The starting design is a 90-residue minibinder modelled against a bacterial polymerase beta nucleotidyltransferase domain-containing protein. Nothing here was measured: both the structures and the effects on binding are computational predictions.

Target sequence: MDSERLGAVARTHRIRLLLQFGSTVTGRTHPGSDVDLAVLLDRRPESLDAQLDLVSDVASLLPGREADVSIINGADPLFLKQVTERCRLLYGSERALHELQIYAWKRYQDHRRFLAMEREYVVRKVDAVGR

Starting binder: GRLLVELIYKLPNHPSPLRFRFWLYFAPPESEDDIRAVALEGVKRFARNRFGYDGFDDLDDIDDLDDDDEDGRIFRSFYEQTLDQLRRAQ

Co-folded model of the target and the binder:
């Protein structure tokens, strides 16, 4: 990966972190496996068009490889956990990655509590109907 | 059921088309309305997971989509490609 182009892409799109995750990090690859990339931005662009521009530029950093690029600002807790548990830092600071990992853990714990409360609500609703 | 959906989209300012793949999971559809709903909700989830984009999450019917701008055109293209592939898999 060309570090000068990576820096330019990161500045253009305000990338805080670029992470590699998935099978290309865990070592469970097969021929034709895409490289899974996650991008954390300082601010997510509002338009889908701008987001595709970002994806196109980031994918261009890996010529000759198919890249699956995801913007993880606002990602659901299960996906965020998947990305941050086992990842390789390609751009950004170790400090920012550590902060993201802590945030992902907190989001996941809150998600587990939410699912427990939701399960209790459903059971109570069924009992109230009397069926 | 599950289907690996492949999407292609050409941005006006980029020389090469973009390619995406995602897994679509669904209960067996019982009607064309079910197939359309699976495709629509699948594209919403794909956009959210891949881009964090939720601009059309309130859209219940693709026919209500305003595609006068690029965002709408992108989303409609993703929907139509997803729908076509889902239909062929049935």

The binder sat around the target helix bearing Leu48, Leu52 and Val55, covering it with its own Leu11, Leu18, Phe20, Phe51, Tyr53 and Ile74. Polar contacts surrounded this patch. Binder His14 hydrogen-bonded to target Asp53 and Ser56, and binder Asp71 to the backbone of target Leu48 and Asp49. Binder Arg21 and Arg50 formed salt bridges with target Asp34 and Asp68, respectively.

## Variant 1

Arg21→Lys/Arg50→Leu was predicted to bind worse than the starting design. Lys21 did not sustain the salt bridge to target Asp34. Leu50 kept the backbone hydrogen bond to target Ile71 but gave up Asp68 and Ser70. Losing two charge pairs probably mattered, although the mutations' separate costs could not be resolved.

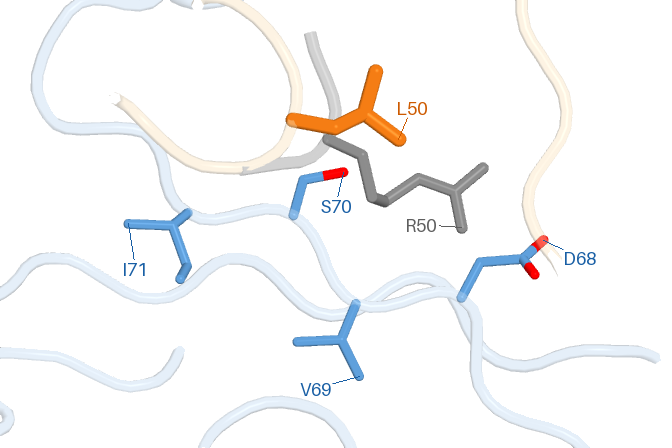
Arg50→Leu beside target Asp68, Val69, Ser70 and Ile71, with the old side chain gray, the new one orange and target residues blue. Throughout, dashed lines are the polar contacts of just the one model drawn; a bond that most other predictions lack is treated as absent in the text.

## Variant 2

Ile74→Arg, in the binder's second helix, gave a predicted loss against the start. Isoleucine had rested against target Leu48, Asp49 and Leu52; arginine formed a salt bridge with Asp49 but left Leu48. Covering that leucine was apparently worth more than the new charge pair.

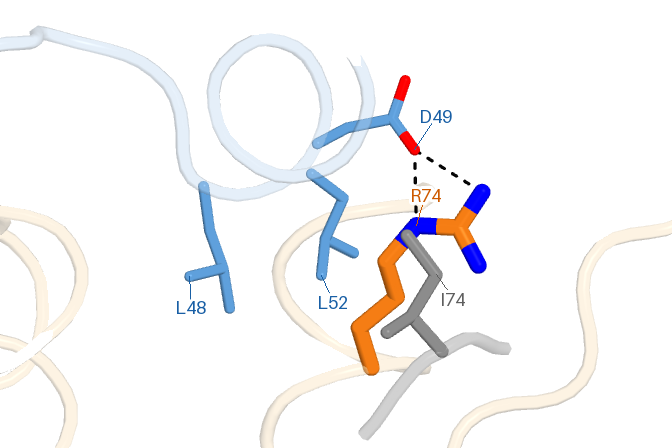
Ile74→Arg with target Leu48, Asp49 and Leu52.

## Variant 3

Tyr9→Leu/Tyr53→Glu was computed to be highly unfavorable relative to the start. Tyr9, in the first strand, had only grazed target Leu52, whereas loop residue Tyr53 had lain against target Ser47, Leu48 and Gln51. The variant could not be placed reliably on the target. Replacing a packed ring with a carboxylate near an acidic surface seemed the likelier cause.

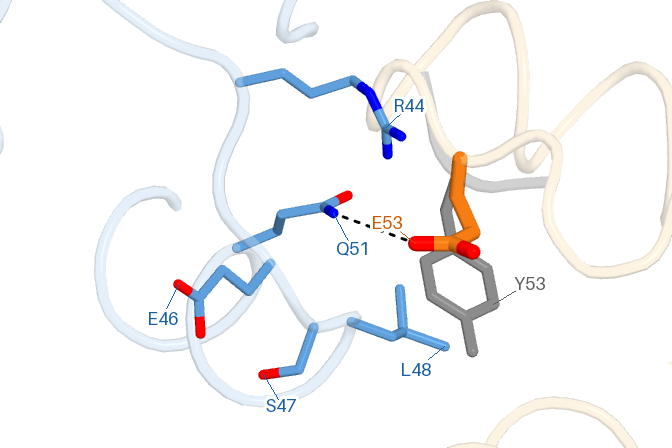
Tyr53→Glu near target Arg44, Glu46, Ser47, Leu48 and Gln51.

## Variant 4

Leu18→Asn/Arg50→Pro was predicted to bind far worse than the start. No dependable binding arrangement emerged, so only the old contacts offered clues. Asparagine put a polar group where Leu18 had covered target Leu52 and Ser56. Proline removed the charge that paired with target Asp68 and may have distorted the binder's first helix.

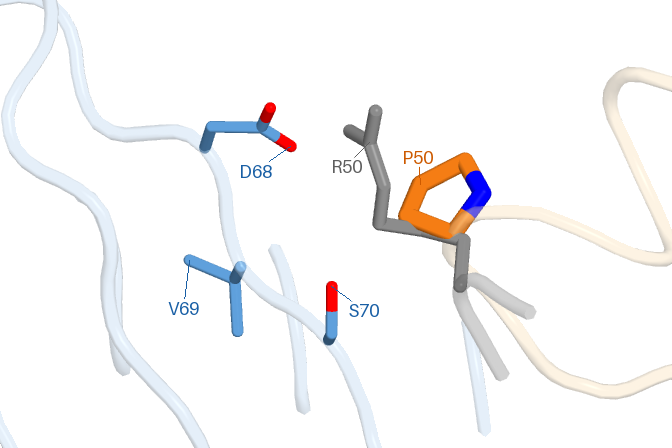
Arg50→Pro beside target Asp68, Val69 and Ser70.

## Variant 5

His14→Tyr brought a predicted gain over the start and became the current lead. In this binder loop, histidine had hydrogen-bonded to target Asp53 and Ser56. Tyrosine packed against both and reached target Asp57 with a hydrogen bond, suggesting that a longer side chain suited this edge. Elsewhere, binder Tyr9 settled onto target Leu52, and binder Asp54 paired with target Arg44.

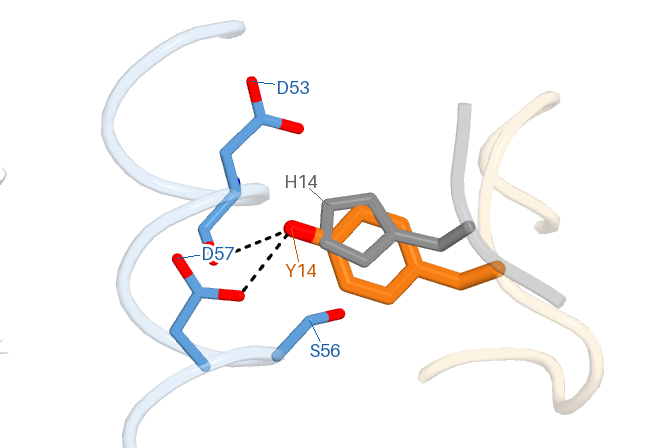
His14→Tyr with target Asp53, Ser56 and Asp57.

## Variant 6

Arg48→Tyr, added to the Tyr14 lead, was expected to hurt badly. This arginine in the binder's first helix had only brushed target Arg44, Ile71 and Gly74, and tyrosine likewise skimmed Arg44 and Gly74. The contacts did not explain so large an effect.

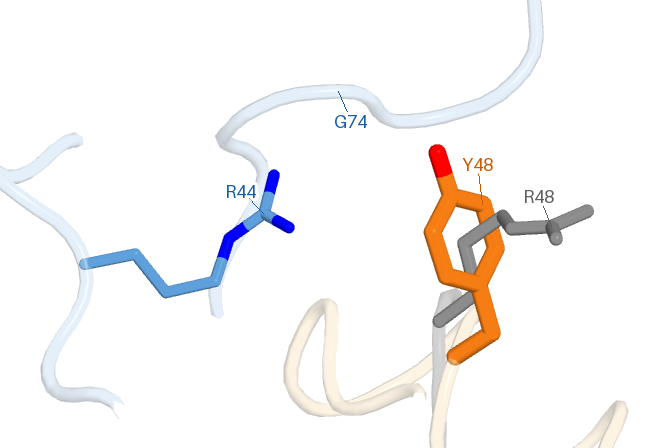
Arg48→Tyr near target Arg44 and Gly74.

## Variant 7

Ile74→Arg, now in the presence of Tyr14, produced a large predicted loss. Arginine again paired with target Asp49 and retained Leu52 while abandoning Leu48. Seeing the same exchange in two backgrounds strengthened the case for a branched hydrophobic side chain here.

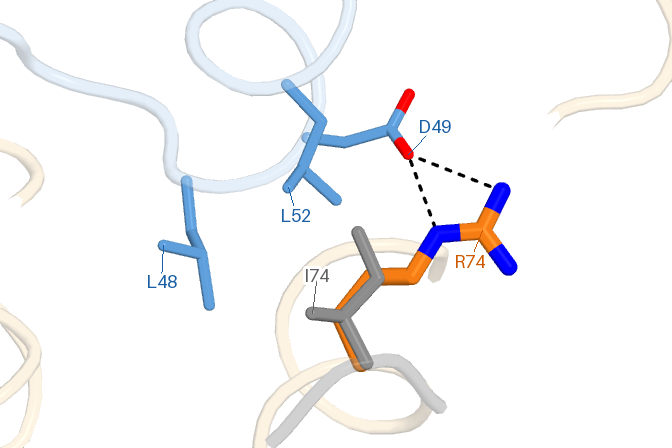
Ile74→Arg beside target Leu48, Asp49 and Leu52.

## Variant 8

Ser16→Arg/Phe51→Leu was predicted to bind better, and both mutations joined Tyr14 in the current lead. Binder position 16 made no persistent target contact before or after. Phe51 had packed against target Leu48, Gln51, Leu52 and Val55; leucine kept both target leucines and made a backbone hydrogen bond to Gln51.

The smaller side chain may have let its neighbors settle, since binder Phe20 gained target Leu52, binder Asn49 the backbone of target Asp76, and binder Arg50 target Phe79. Still, neither mutation was tested alone, and Arg16 might have contributed a distant attraction to the acidic surface.

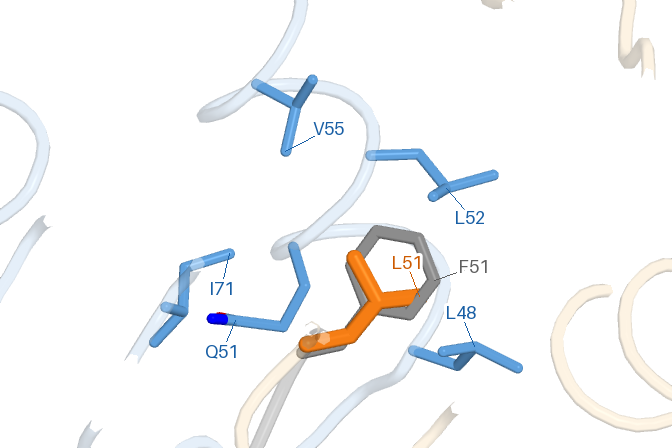
Phe51→Leu among target Leu48, Gln51, Leu52, Val55 and Ile71.

## Variant 9

Phe20→Tyr/Arg50→Ile was computed to be unfavorable against the new lead. Tyr20, in the second strand, hydrogen-bonded to the backbone of target Val69 but left Leu52. Ile50 retained target Ser70, Ile71 and Phe79, yet could neither pair with Asp68 nor hydrogen-bond to Ser70. Binder Arg21 also lost target Asp34. The new contacts presumably fell short of repaying these losses.

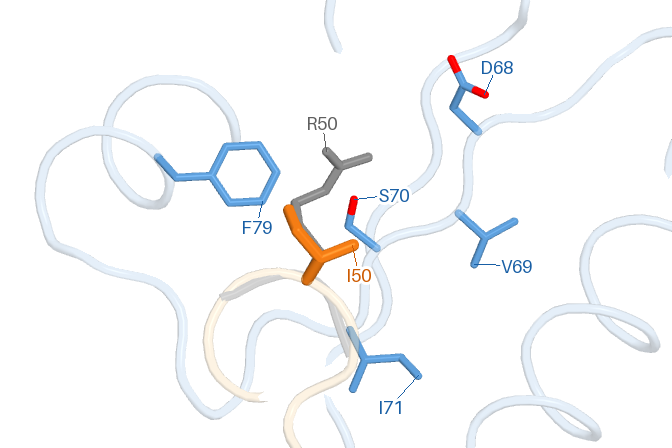
Arg50→Ile with target Asp68, Val69, Ser70, Ile71 and Phe79.

## Variant 10

Arg45→Lys was predicted to be harmless but no improvement, and was not kept. Arginine, in the binder's first helix, had formed a salt bridge with target Asp76, which the shorter lysine scarcely reached. Binder Asp54 also parted from target Arg44. Neither charge pair appeared to contribute much.

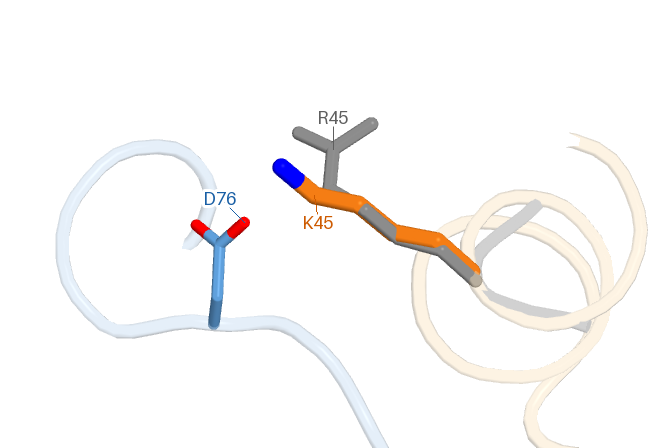
Arg45→Lys near target Asp76.

## Variant 11

Leu11→Pro/Asn49→Arg came with a predicted loss against the current lead. Proline gave up the loop's packing against target Leu52, and binder Leu18 lost that contact too. Arg49 traded asparagine's hydrogen bonds with target Asp76 for packing against target Phe79, which binder Arg50 relinquished. Either the thinner hydrophobic cover or the missing hydrogen bonds could have been responsible.

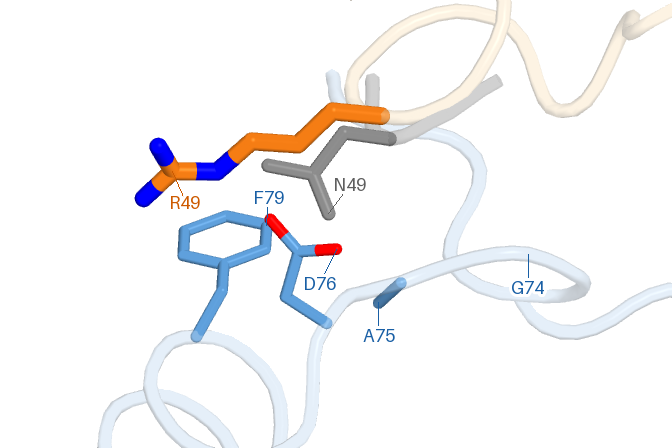
Asn49→Arg beside target Gly74, Ala75, Asp76 and Phe79.

## Variant 12

Tyr14→Arg/Arg45→Asp left predicted binding about the same, so the current lead stood. Arg14 replaced tyrosine's contacts with salt bridges to target Asp53 and Asp57 and a hydrogen bond to Ser56, while Asp45 lost touch with target Asp76. Arginine looked like a reasonable alternative on this acidic edge, though the two mutations could have offset each other.

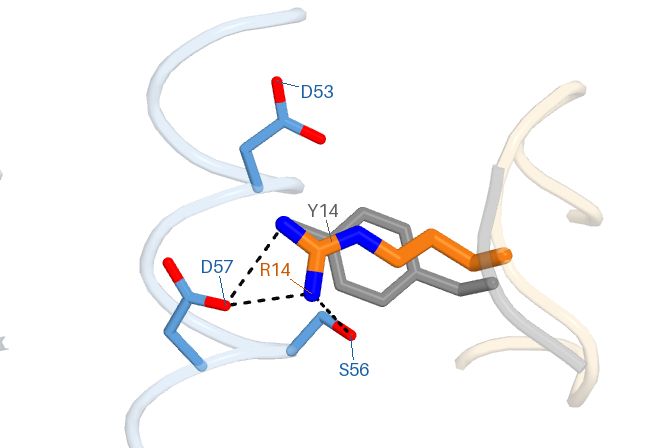
Tyr14→Arg with target Asp53, Ser56 and Asp57.

## Variant 13

Ala37→Glu/Arg45→Glu was computed to be roughly neutral and was not carried forward. Binder position 37 had no lasting target contact in either form. Glu45 replaced the salt bridge to target Asp76 with a nearby like charge. Tolerance of that reversal again suggested that position 45 mattered little.

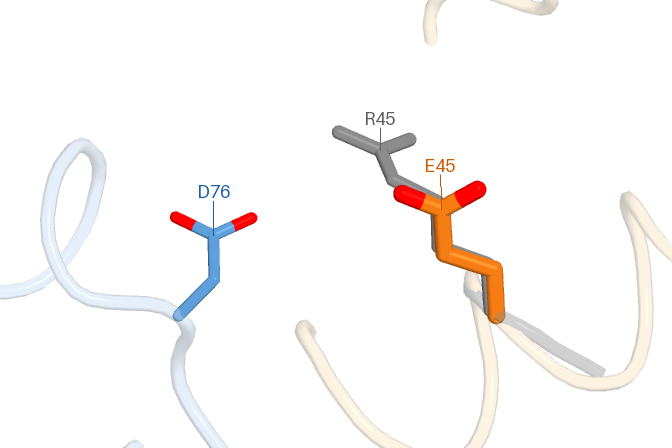
Arg45→Glu near target Asp76.

## Variant 14

Tyr53→Arg was predicted to be very harmful to the current lead. Tyrosine had lain across target Glu46, Ser47 and Leu48; arginine contacted Ser47, Leu48 and Gln51 instead. Binder Asp71 also lost its hydrogen bond to the backbone of target Asp49. A flexible, charged chain was probably a poor substitute for the flat ring, although the contact changes looked modest for such a drop.

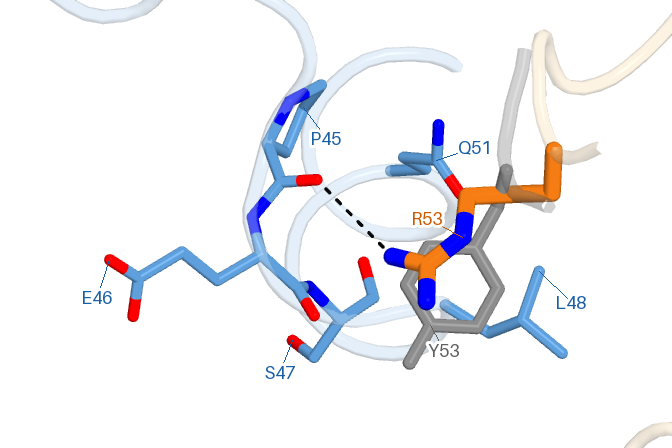
Tyr53→Arg beside target Pro45, Glu46, Ser47, Leu48 and Gln51.

## Variant 15

With Leu51→Trp, the design was predicted to bind far worse than the current lead. Tryptophan kept target Leu48 and Leu52 and added packing against Gln51 and Ile71, but binder Arg45 and Asn49 lost their polar links to target Asp76. The bulky indole may have wedged the first helix away, consistent with the earlier result for the variant carrying leucine in place of phenylalanine.

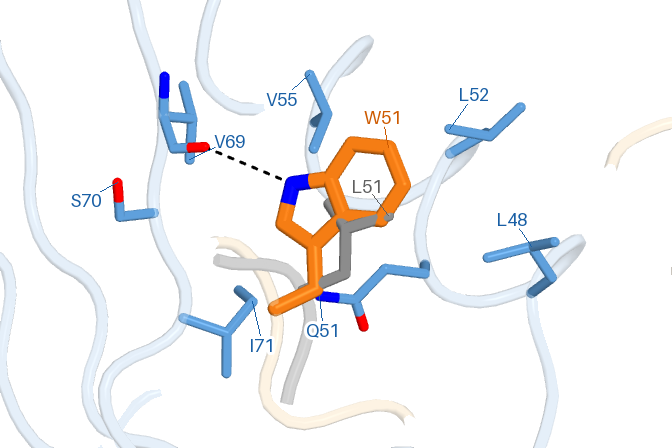
Leu51→Trp among target Leu48, Gln51, Leu52, Val55 and Ile71.

## Variant 16

Asn49→Trp was expected to hurt, leaving the current lead unchanged. Asparagine had hydrogen-bonded to both the side chain and backbone of target Asp76, whereas tryptophan merely grazed target Ile71 and Gly74. Binder Arg45 lost target Asp76, and binder Arg50 lost target Phe79. As with arginine at position 49, a large residue seemed unable to reproduce the small amide's fit.

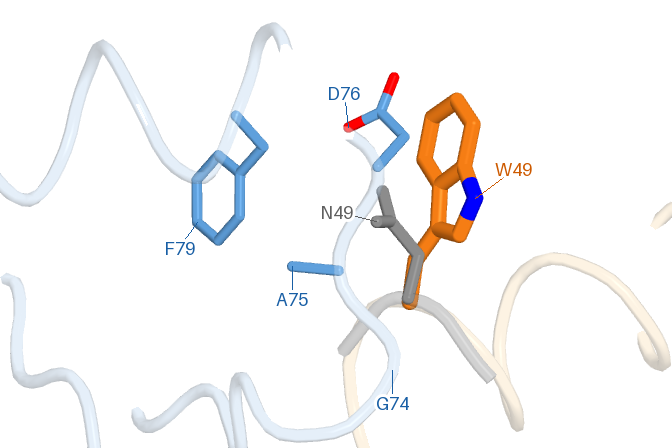
Asn49→Trp near target Gly74, Ala75, Asp76 and Phe79.

## What this target wants

The best design was variant 8, carrying His14→Tyr/Ser16→Arg/Phe51→Leu, and it was predicted to bind far better than the start.

Final binder: GRLLVELIYKLPNYPRPLRFRFWLYFAPPESEDDIRAVALEGVKRFARNRLGYDGFDDLDDIDDLDDDDEDGRIFRSFYEQTLDQLRRAQ

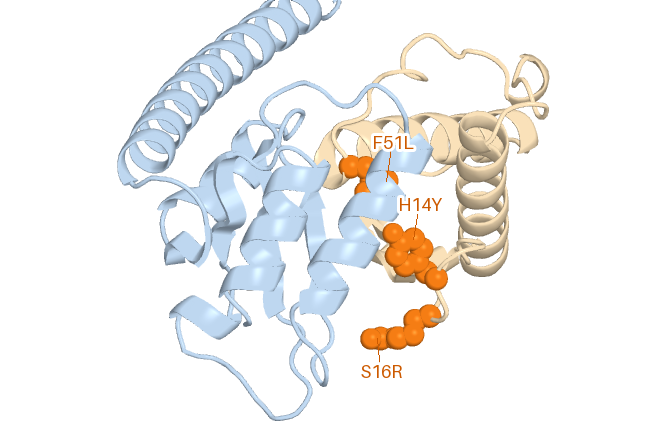
The final complex, with the target pale blue, the binder pale orange and the side chains that differ from the start as orange spheres.

The predictions favored close hydrophobic cover of target Leu48, Leu52 and Val55, supplied by binder Tyr9, Leu11, Leu18, Phe20, Leu51, Tyr53, Ile74 and Phe78. The clearest preferences were tyrosine over arginine at binder position 53, isoleucine over arginine at 74, and leucine over tryptophan at 51.

Around that core, they favored polar residues matched to the target's aspartates. Binder position 14 did best with the reach to meet target Asp57, using tyrosine or possibly arginine, and position 49 with a small amide facing target Asp76. Binder Arg50 and Arg21, opposite target Asp68 and Asp34, appeared worth keeping, although they were only changed alongside other residues. Binder Arg48 was strongly preferred to tyrosine for unclear reasons, while positions 37 and 45 tolerated the substitutions tried.

The predictions argued against charge in the hydrophobic patch, extra bulk at binder positions 49 and 51, and, less certainly, proline at 11 or 50.